The nanobody covered a patch of strands and neighbouring loops on a PilZ domain-containing protein from an unclassified member of the Xanthomonadaceae, a surface that mixed hydrophobic side chains with glutamates and arginines. Every structure and every effect on binding described here was predicted by computation, and none was measured.

Target sequence: MNSEYRKAPRRRLDFRLEVIDSMTESQVGEILDISATGLKIHSNRPLGIDALFQWRFLMPDTAQPEIVECGIQVIWANPADAGHYTMGVRFIQIGQEMRERLRHWCRQIPL

Starting nanobody, numbered sequentially along its chain: QVQLQESGGGLVQAGGSLRLSCAASGNVFGSYYTGWYRQAPGKEREFVAAIIYGGRLSYADSVKGRFTISRDNAKNTVYLQMNSLKPEDTAVYYCASNLLRYWGQGTQVTVSS

Co-folded model of the target and the binder:
């Protein structure tokens, strides 16, 4: 257990929340889980490892939807079912208040 | 290239009902966030209701139990059923899609006491 240097808690979504590329306005995929430091997503696009993007998604922590704008870096990508991928990304730019809200929300039901 | 058009607003007495519609050009509602917002004179635009990906519904506390959002993908239309209307529901109502990228022109709802 690495409680001394706890990783940011992750929280799995019981529904898929879409991610949109803010530069192209294209749907990238759906979020599978979230932490204060990154996302795991399901996509039909093979994004390159280390590639950088500007994305947006809904903040999941309230009944009133608010949009998170963020910069991300692709850290890993694995094939899934035919033509689909699971990918891990980290936030390289995200508002500090948004990061803290994600951390709080994830702690409520950590997995 | 995506255009949203609201309709169904009007004048109604307190306690009454209205149904708003938001028709979209193109096939925009099947995969994307769609929501209703409203703006009263002199106030900031506020969230009312949304359908998010996967069909989950979200409502502002002020409208829970009175308003119902729904979608008809065959008609490319999202609805807001507003029951038990109050004077404080008076506002211009807007629909939005694609995580707030596209907005309609708005429809006025006026609730008299």
């Amino acid at each position: 257990m690495n409680s001394e240097y706890r990783k940011a808690p992750r929280r799995r979504l019981d529904f898929r929340l879409e991610v949109i590329d803010s530069m192209t306005e294209s749907q990238v995929g759906e979020i599978l889980d979230i932490s204060a430091t990154g996302l795991k997503i399901h996509s039909n696009r093979p994004l390159g490892i280390d590639a950088l993007f500007q994305w947006r998604f809904l903040m999941p922590d309230t009944a009133q939807p608010e949009i998170v704008e963020c910069g991300i870096q692709v850290i890993w990508a694995n094939p899934a079912d035919a033509g689909h991928y699971t990918m891990g990304v980290r936030f390289i730019q995200i508002g500090q208040e948004m990061r803290e809200r994600l951390r709080h929300w994830c702690r409520q039901i950590p997995l | 290239q995506v255009q949203l058009q609201e309709s169904g607003g009007g004048l109604v007495q307190a306690g009454g009902s209205l149904r708003l519609s938001c028709a979209a050009s193109g096939n925009v509602f099947g995969s994307y966030y769609t929501g209703w917002y409203r703006q009263a004179p002199g106030k900031e635009r506020e969230f009312v209701a949304a359908i998010i990906y996967g069909g989950r519904l979200s409502y502002a506390d002020s409208v829970k139990g009175r308003f119902t959002i729904s979608r008809d993908n065959a008609k490319n239309t999202v609805y807001l059923q507003m029951n038990s209307l109050k004077p404080e529901d008076t506002a211009v109502y807007y629909c939005a899609s694609n995580l707030l990228r596209y907005w309609g022109q708005g429809t006025q709802v006026t609730v008299s006491s």

From the binder's CDR3, L99 lay against target I20, R56 and I67 on the strands, while R101 paired with target E25 in a loop. CDR1 and CDR2 reached target residues including R16, E18, E30 and L58, and framework F47 met the target loop at Q64 and P65.

## Round 1: Y32L

Y32L, in CDR1, was predicted to be tolerated, with no clear change in affinity. The tyrosine had rested against target E18, whereas leucine only grazed E18 and I20, so the ring seemed dispensable. The starting design remained the running best.

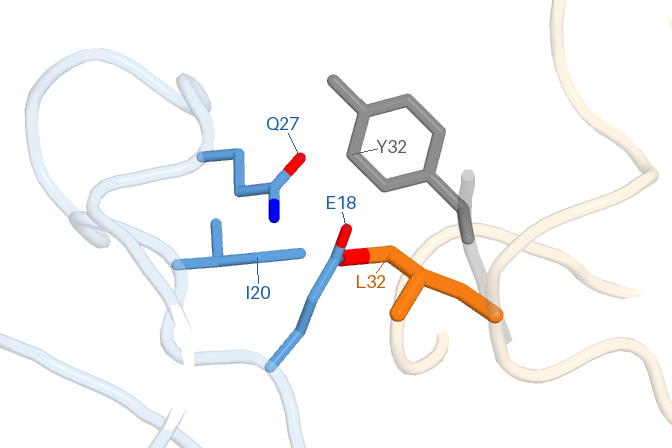
Y32L beside target E18, I20 and Q27, with the old side chain in gray, the new one in orange and target residues in blue. Dashes in these pictures mark polar contacts in a single prediction; the text follows the consensus of the predictions, so the two can differ.

## Round 2: L99I

Predicted affinity was lower with the CDR3 replacement L99I, which was dropped. Leucine had fitted among target I20, R56 and I67, but the isoleucine variant could not be placed reliably. Since both are hydrophobic, branching next to the backbone may have been the difficulty.

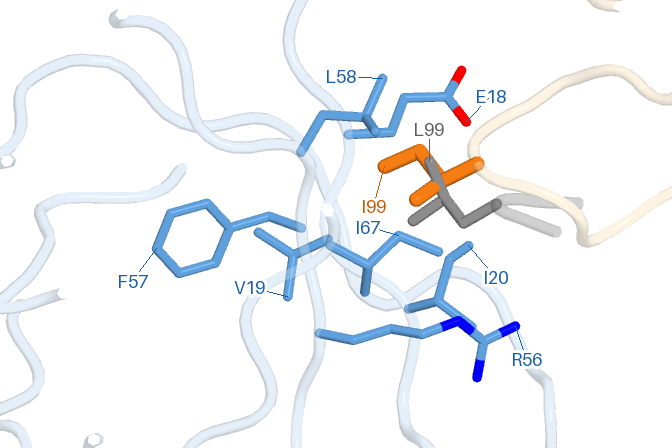
L99I among target I20, R56, F57, L58 and I67.

## Round 3: Y53R

Y53R, in CDR2, was expected to give a weaker binder and was not kept. Tyrosine had leaned on target R16 and hydrogen-bonded to target E30. Arginine might have paired with E30, but it also risked repulsion from R16; no dependable binding geometry emerged to test either idea.

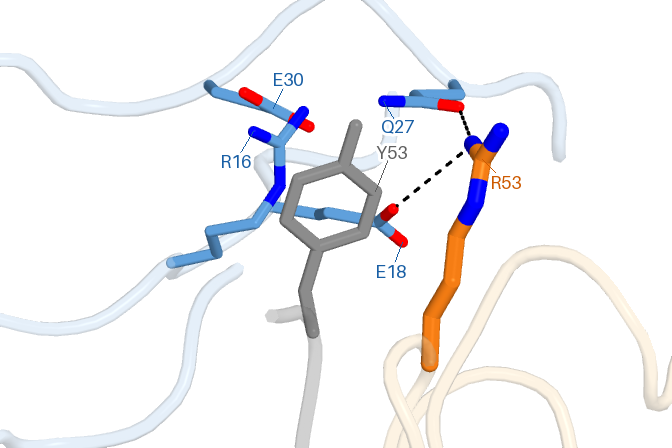
Y53R with target R16, E18, Q27 and E30.

## Round 4: L99Y

L99Y was predicted to be probably damaging, and leucine stayed. The variant's position on the target was uncertain. A bulky ring with a polar tip may have been a poor match for leucine's site between target I20, R56 and I67.

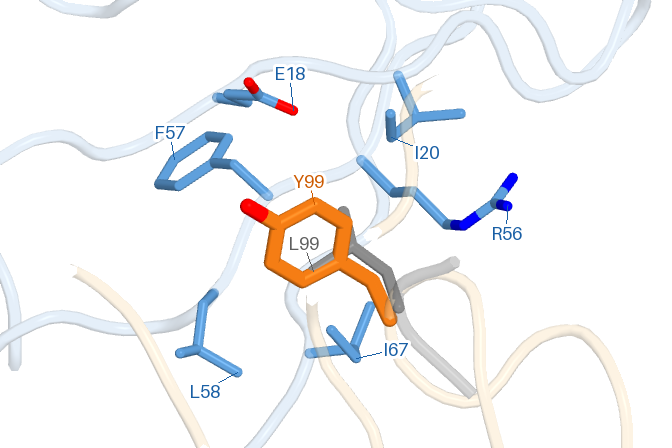
L99Y near target I20, R56, F57 and I67.

## Round 5: L100D

With L100D in CDR3, the design was more likely to bind, by the model, and became the running best. Aspartate touched target I67 as leucine had, though a carboxylate is no natural partner for isoleucine. Nearby, binder N98 gained a hydrogen bond to the backbone of target E25, suggesting an indirect benefit through the loop.

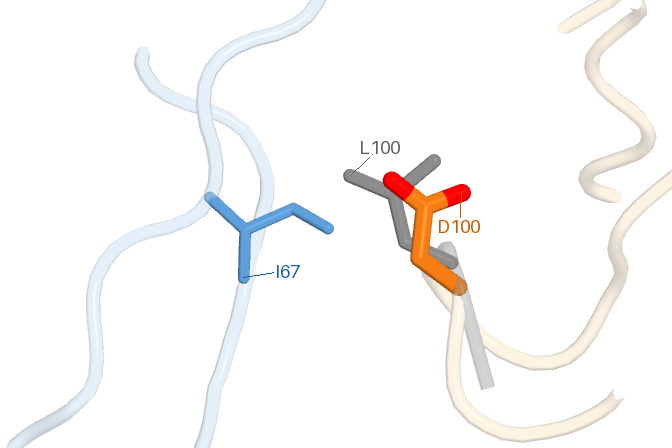
L100D next to target I67.

## Round 6: Y32S

Y32S lowered predicted affinity and was set aside. In the running best, binder Y32 had made a backbone hydrogen bond to target E18; with serine, the complex was poorly defined. Serine has the same backbone groups, so the lost bulk may have been helping to position CDR1 in this design.

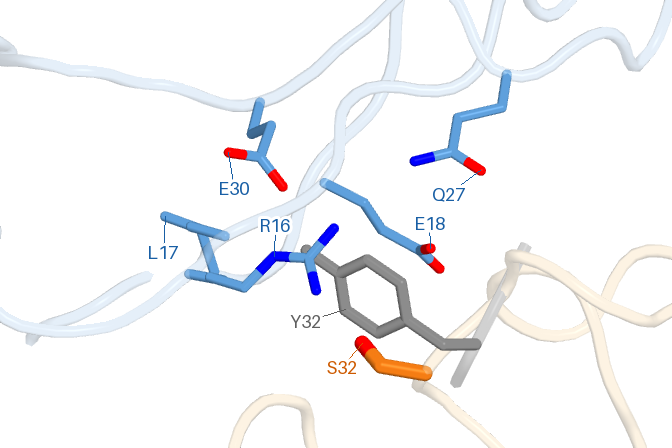
Y32S with target R16, L17, E18, Q27 and E30.

## Round 7: Y32S+I52V+L99A+R101L

The combination Y32S+I52V+L99A+R101L, spanning all three CDRs, was expected to be a weaker binder and was discarded. The nanobody shifted, with its S32 hydrogen-bonding to target E18 and position 52 moving from target L58 to A63. A99 made a backbone hydrogen bond to target R56 but lacked leucine's broad packing. L101 lay along target I20 and E25 to Q27, without the salt bridge. Either CDR3 loss could have mattered, but their effects were not separated.

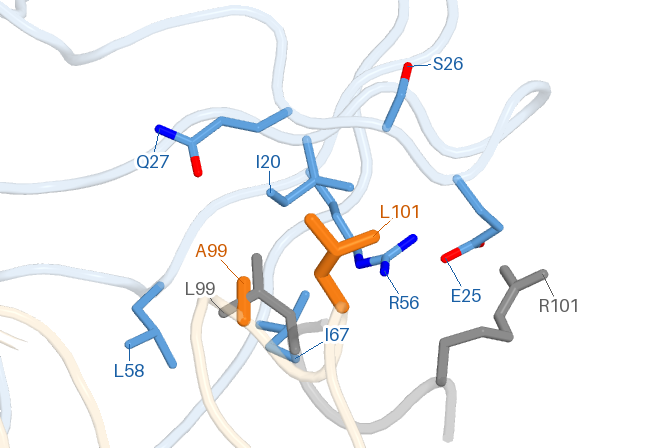
L99A and R101L with target I20, E25, Q27, R56 and I67.

## Round 8: N98D

N98D, in CDR3, was predicted to be severely damaging and was rejected. Asparagine had hydrogen-bonded to the backbone of target E25 and, through its own backbone, to target R56. The variant had no trustworthy placement. Aspartate lacks the amide donor and would bring negative charge near E25, either of which could explain the loss.

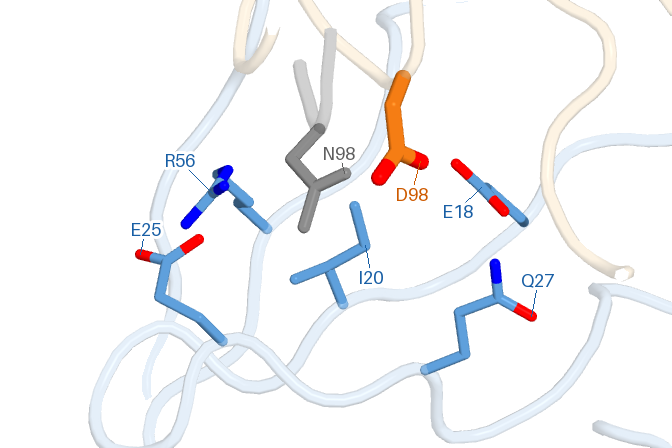
N98D near target E18, E25, Q27 and R56.

## Round 9: R101Y

Predicted affinity was far lower with R101Y, so arginine stayed. It had formed a salt bridge with target E25, despite lying near the positive target R56. The model settled on no clear arrangement for tyrosine, which could not have supplied that charge pairing.

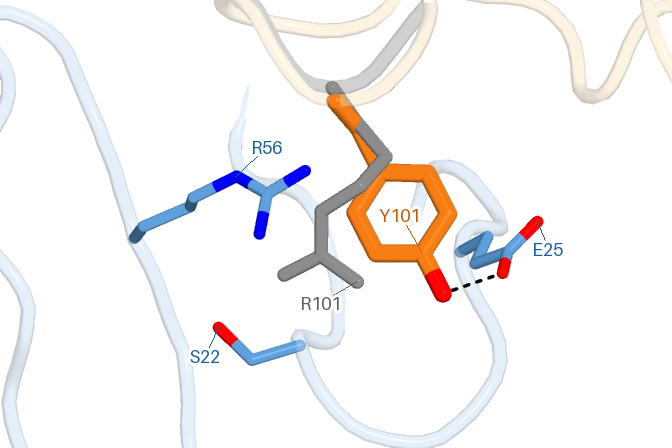
R101Y with target S22, E25 and R56.

## Round 10: Y32S+G54R+R56G+S58I

Y32S+G54R+R56G+S58I, in CDR1 and CDR2, was expected to be a stronger binder and became the running best. Binder S32 hydrogen-bonded to target E18, and R54 lay against target R16 despite their like charges, where glycine had made no lasting contact. Binder Y53 spread onto target L17 and E18.

In exchange, binder G56 gave up target F15, and I58 traded a hydrogen bond to the backbone of target A63 for glancing contacts. No single replacement could be credited, although Y32S had been unfavorable alone, which pointed to a role for its companions.

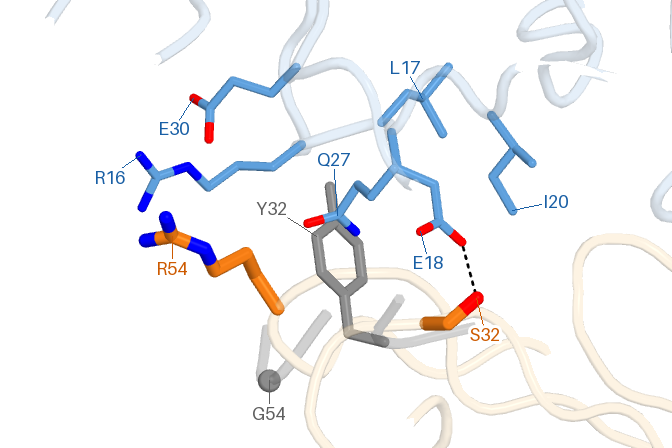
Y32S and G54R with target R16, L17, E18 and E30.

## Round 11: D100L

The reversion D100L was predicted to be advantageous and was carried forward. Both residues met target I67, a contact that chemically suits leucine. Yet aspartate had been preferred in round 5, so the choice apparently depended on the rest of the binder. The contacts did not explain the reversal.

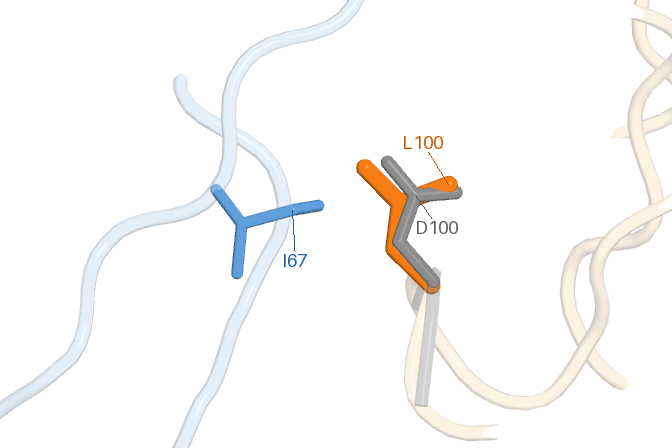
D100L next to target I67.

## Round 12: G56R+I58S+L99V+R101L

By the model, G56R+I58S+L99V+R101L was less likely to bind, and the running best stood. In a shifted complex, binder R56 reached target T62 and S58 met target P65, while V99 retained leucine's partners. L101 forfeited the salt bridge to target E25, binder Y33 lost its backbone hydrogen bond to target E18, and Y53 left target R16 and L17. The cost could not be assigned to one replacement.

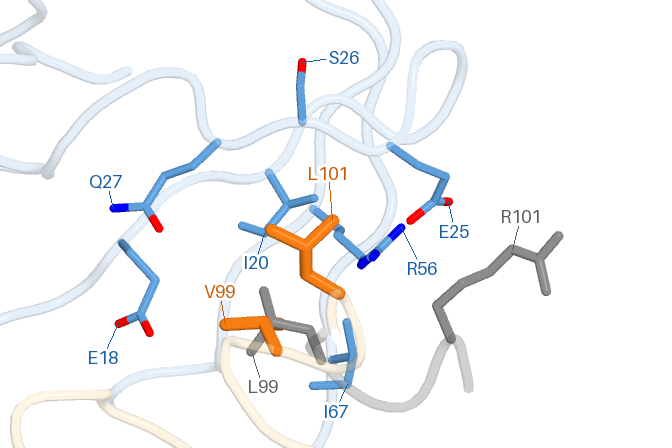
L99V and R101L with target I20, E25, R56 and I67.

## Round 13: F29L+S31R+Y53W+I58V

F29L+S31R+Y53W+I58V, in CDR1 and CDR2, had much lower predicted affinity and was dropped. Binder L29 gained contact with target Q27, position 31 lost its faint touch there, and V58 brushed target A63 as before. W53 stayed against target R16, E18 and E30 but lost L17 and the hydrogen bond to E30, a plausible contributor that this combination did not isolate.

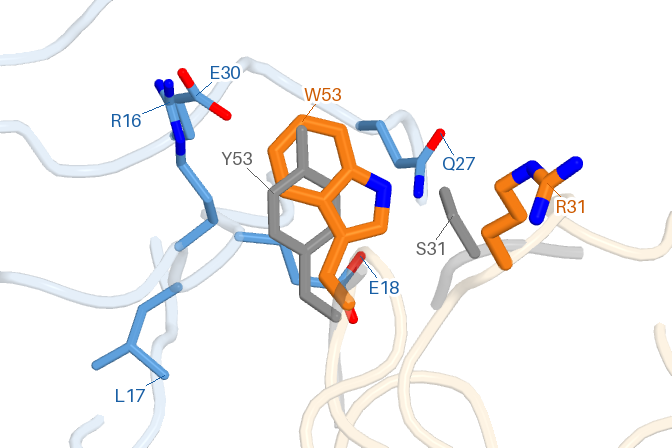
Y53W and S31R with target R16, L17, E18, Q27 and E30.

## Round 14: S31N

Predicted affinity was higher with S31N in CDR1, giving a new running best. Serine had skimmed target Q27, and asparagine lightly reached target E18 as well. A longer, neutral polar side chain could suit these neighbours, but such faint contacts did not establish the cause.

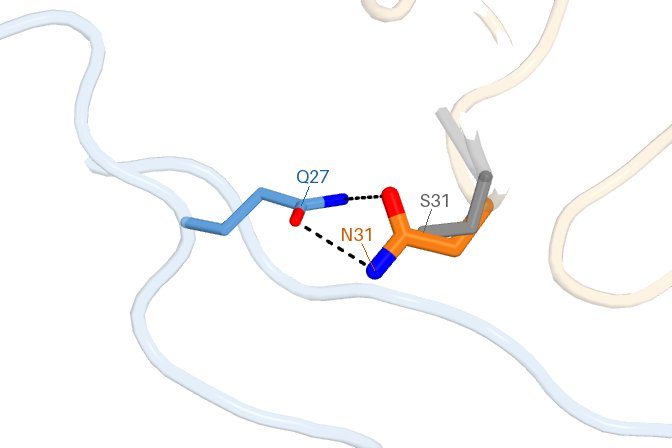
S31N beside target Q27.

## Round 15: Y53Q

Y53Q was expected to make a far weaker binder, and tyrosine was retained. Glutamine kept the hydrogen bond to target E30 and added one to the backbone of target E18, but no longer covered R16 and L17. Hydrogen bonding apparently could not make up for the ring's broad surface.

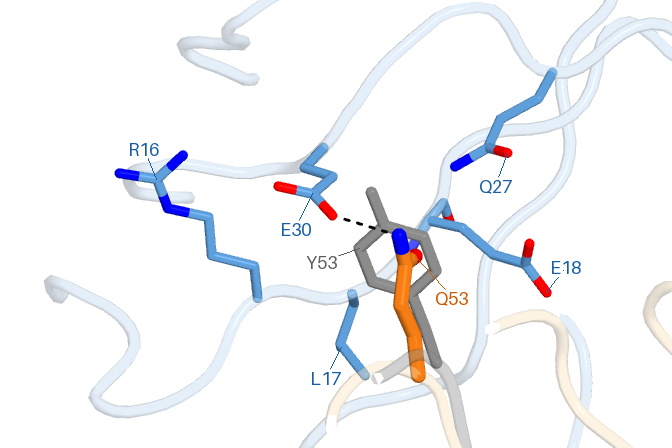
Y53Q with target R16, L17, E18 and E30.

## Round 16: R101L

R101L alone was predicted to be highly damaging and was not adopted. Leucine contacted target I20, E25 and Q27, but the salt bridge vanished. The nanobody also shifted, and its Y53 lost hold of target E30. The charge pair therefore seemed to help orient the whole binder.

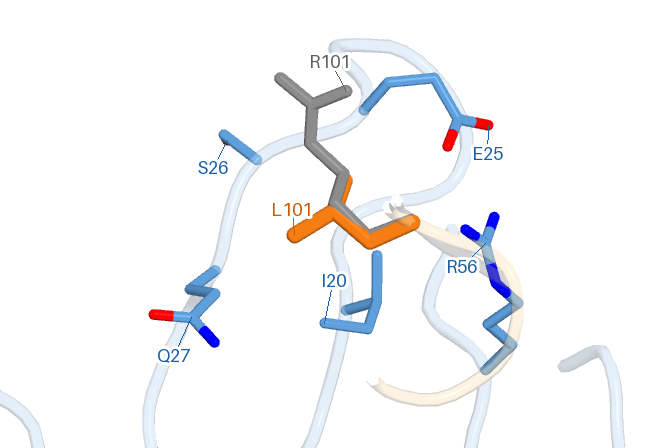
R101L with target I20, E25, Q27 and R56, the old binder superimposed on the new pose.

## The resulting design

The overall best came from round 14 and carried S31N+Y32S+G54R+R56G+S58I. It was expected to be a far stronger binder than the start, and its interface was modelled with confidence.

Final sequence: QVQLQESGGGLVQAGGSLRLSCAASGNVFGNSYTGWYRQAPGKEREFVAAIIYRGGLIYADSVKGRFTISRDNAKNTVYLQMNSLKPEDTAVYYCASNLLRYWGQGTQVTVSS

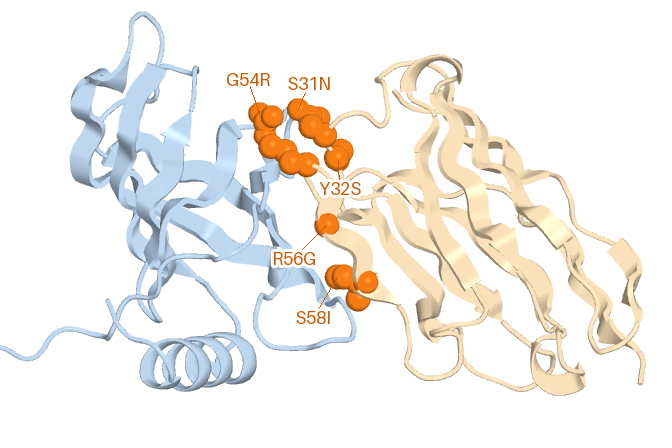
The whole final complex, with the target in pale blue, the binder in pale orange and side chains that differ from the start as orange spheres.

## What the predictions favored

Three binder side chains appeared to carry the interface. Position 53 favored tyrosine, with a ring to cover target R16 to E18 and a hydroxyl for E30. Position 99 favored leucine, seated among target I20, R56, F57 and I67. Position 101 favored arginine, paired with target E25. Backbone hydrogen bonds supported them, from binder Y33 to target E18 and from binder N98 and L99 to target R56.

Gains came around this core. The predictions favored asparagine at binder position 31, but serine at 32 only alongside R54, G56 and I58, and leucine over aspartate at 100 only once those were present. They argued against aspartate at 98, isoleucine and probably tyrosine at 99, exchanging the ring at 53 for a flexible polar chain, and removing the positive charge at 101.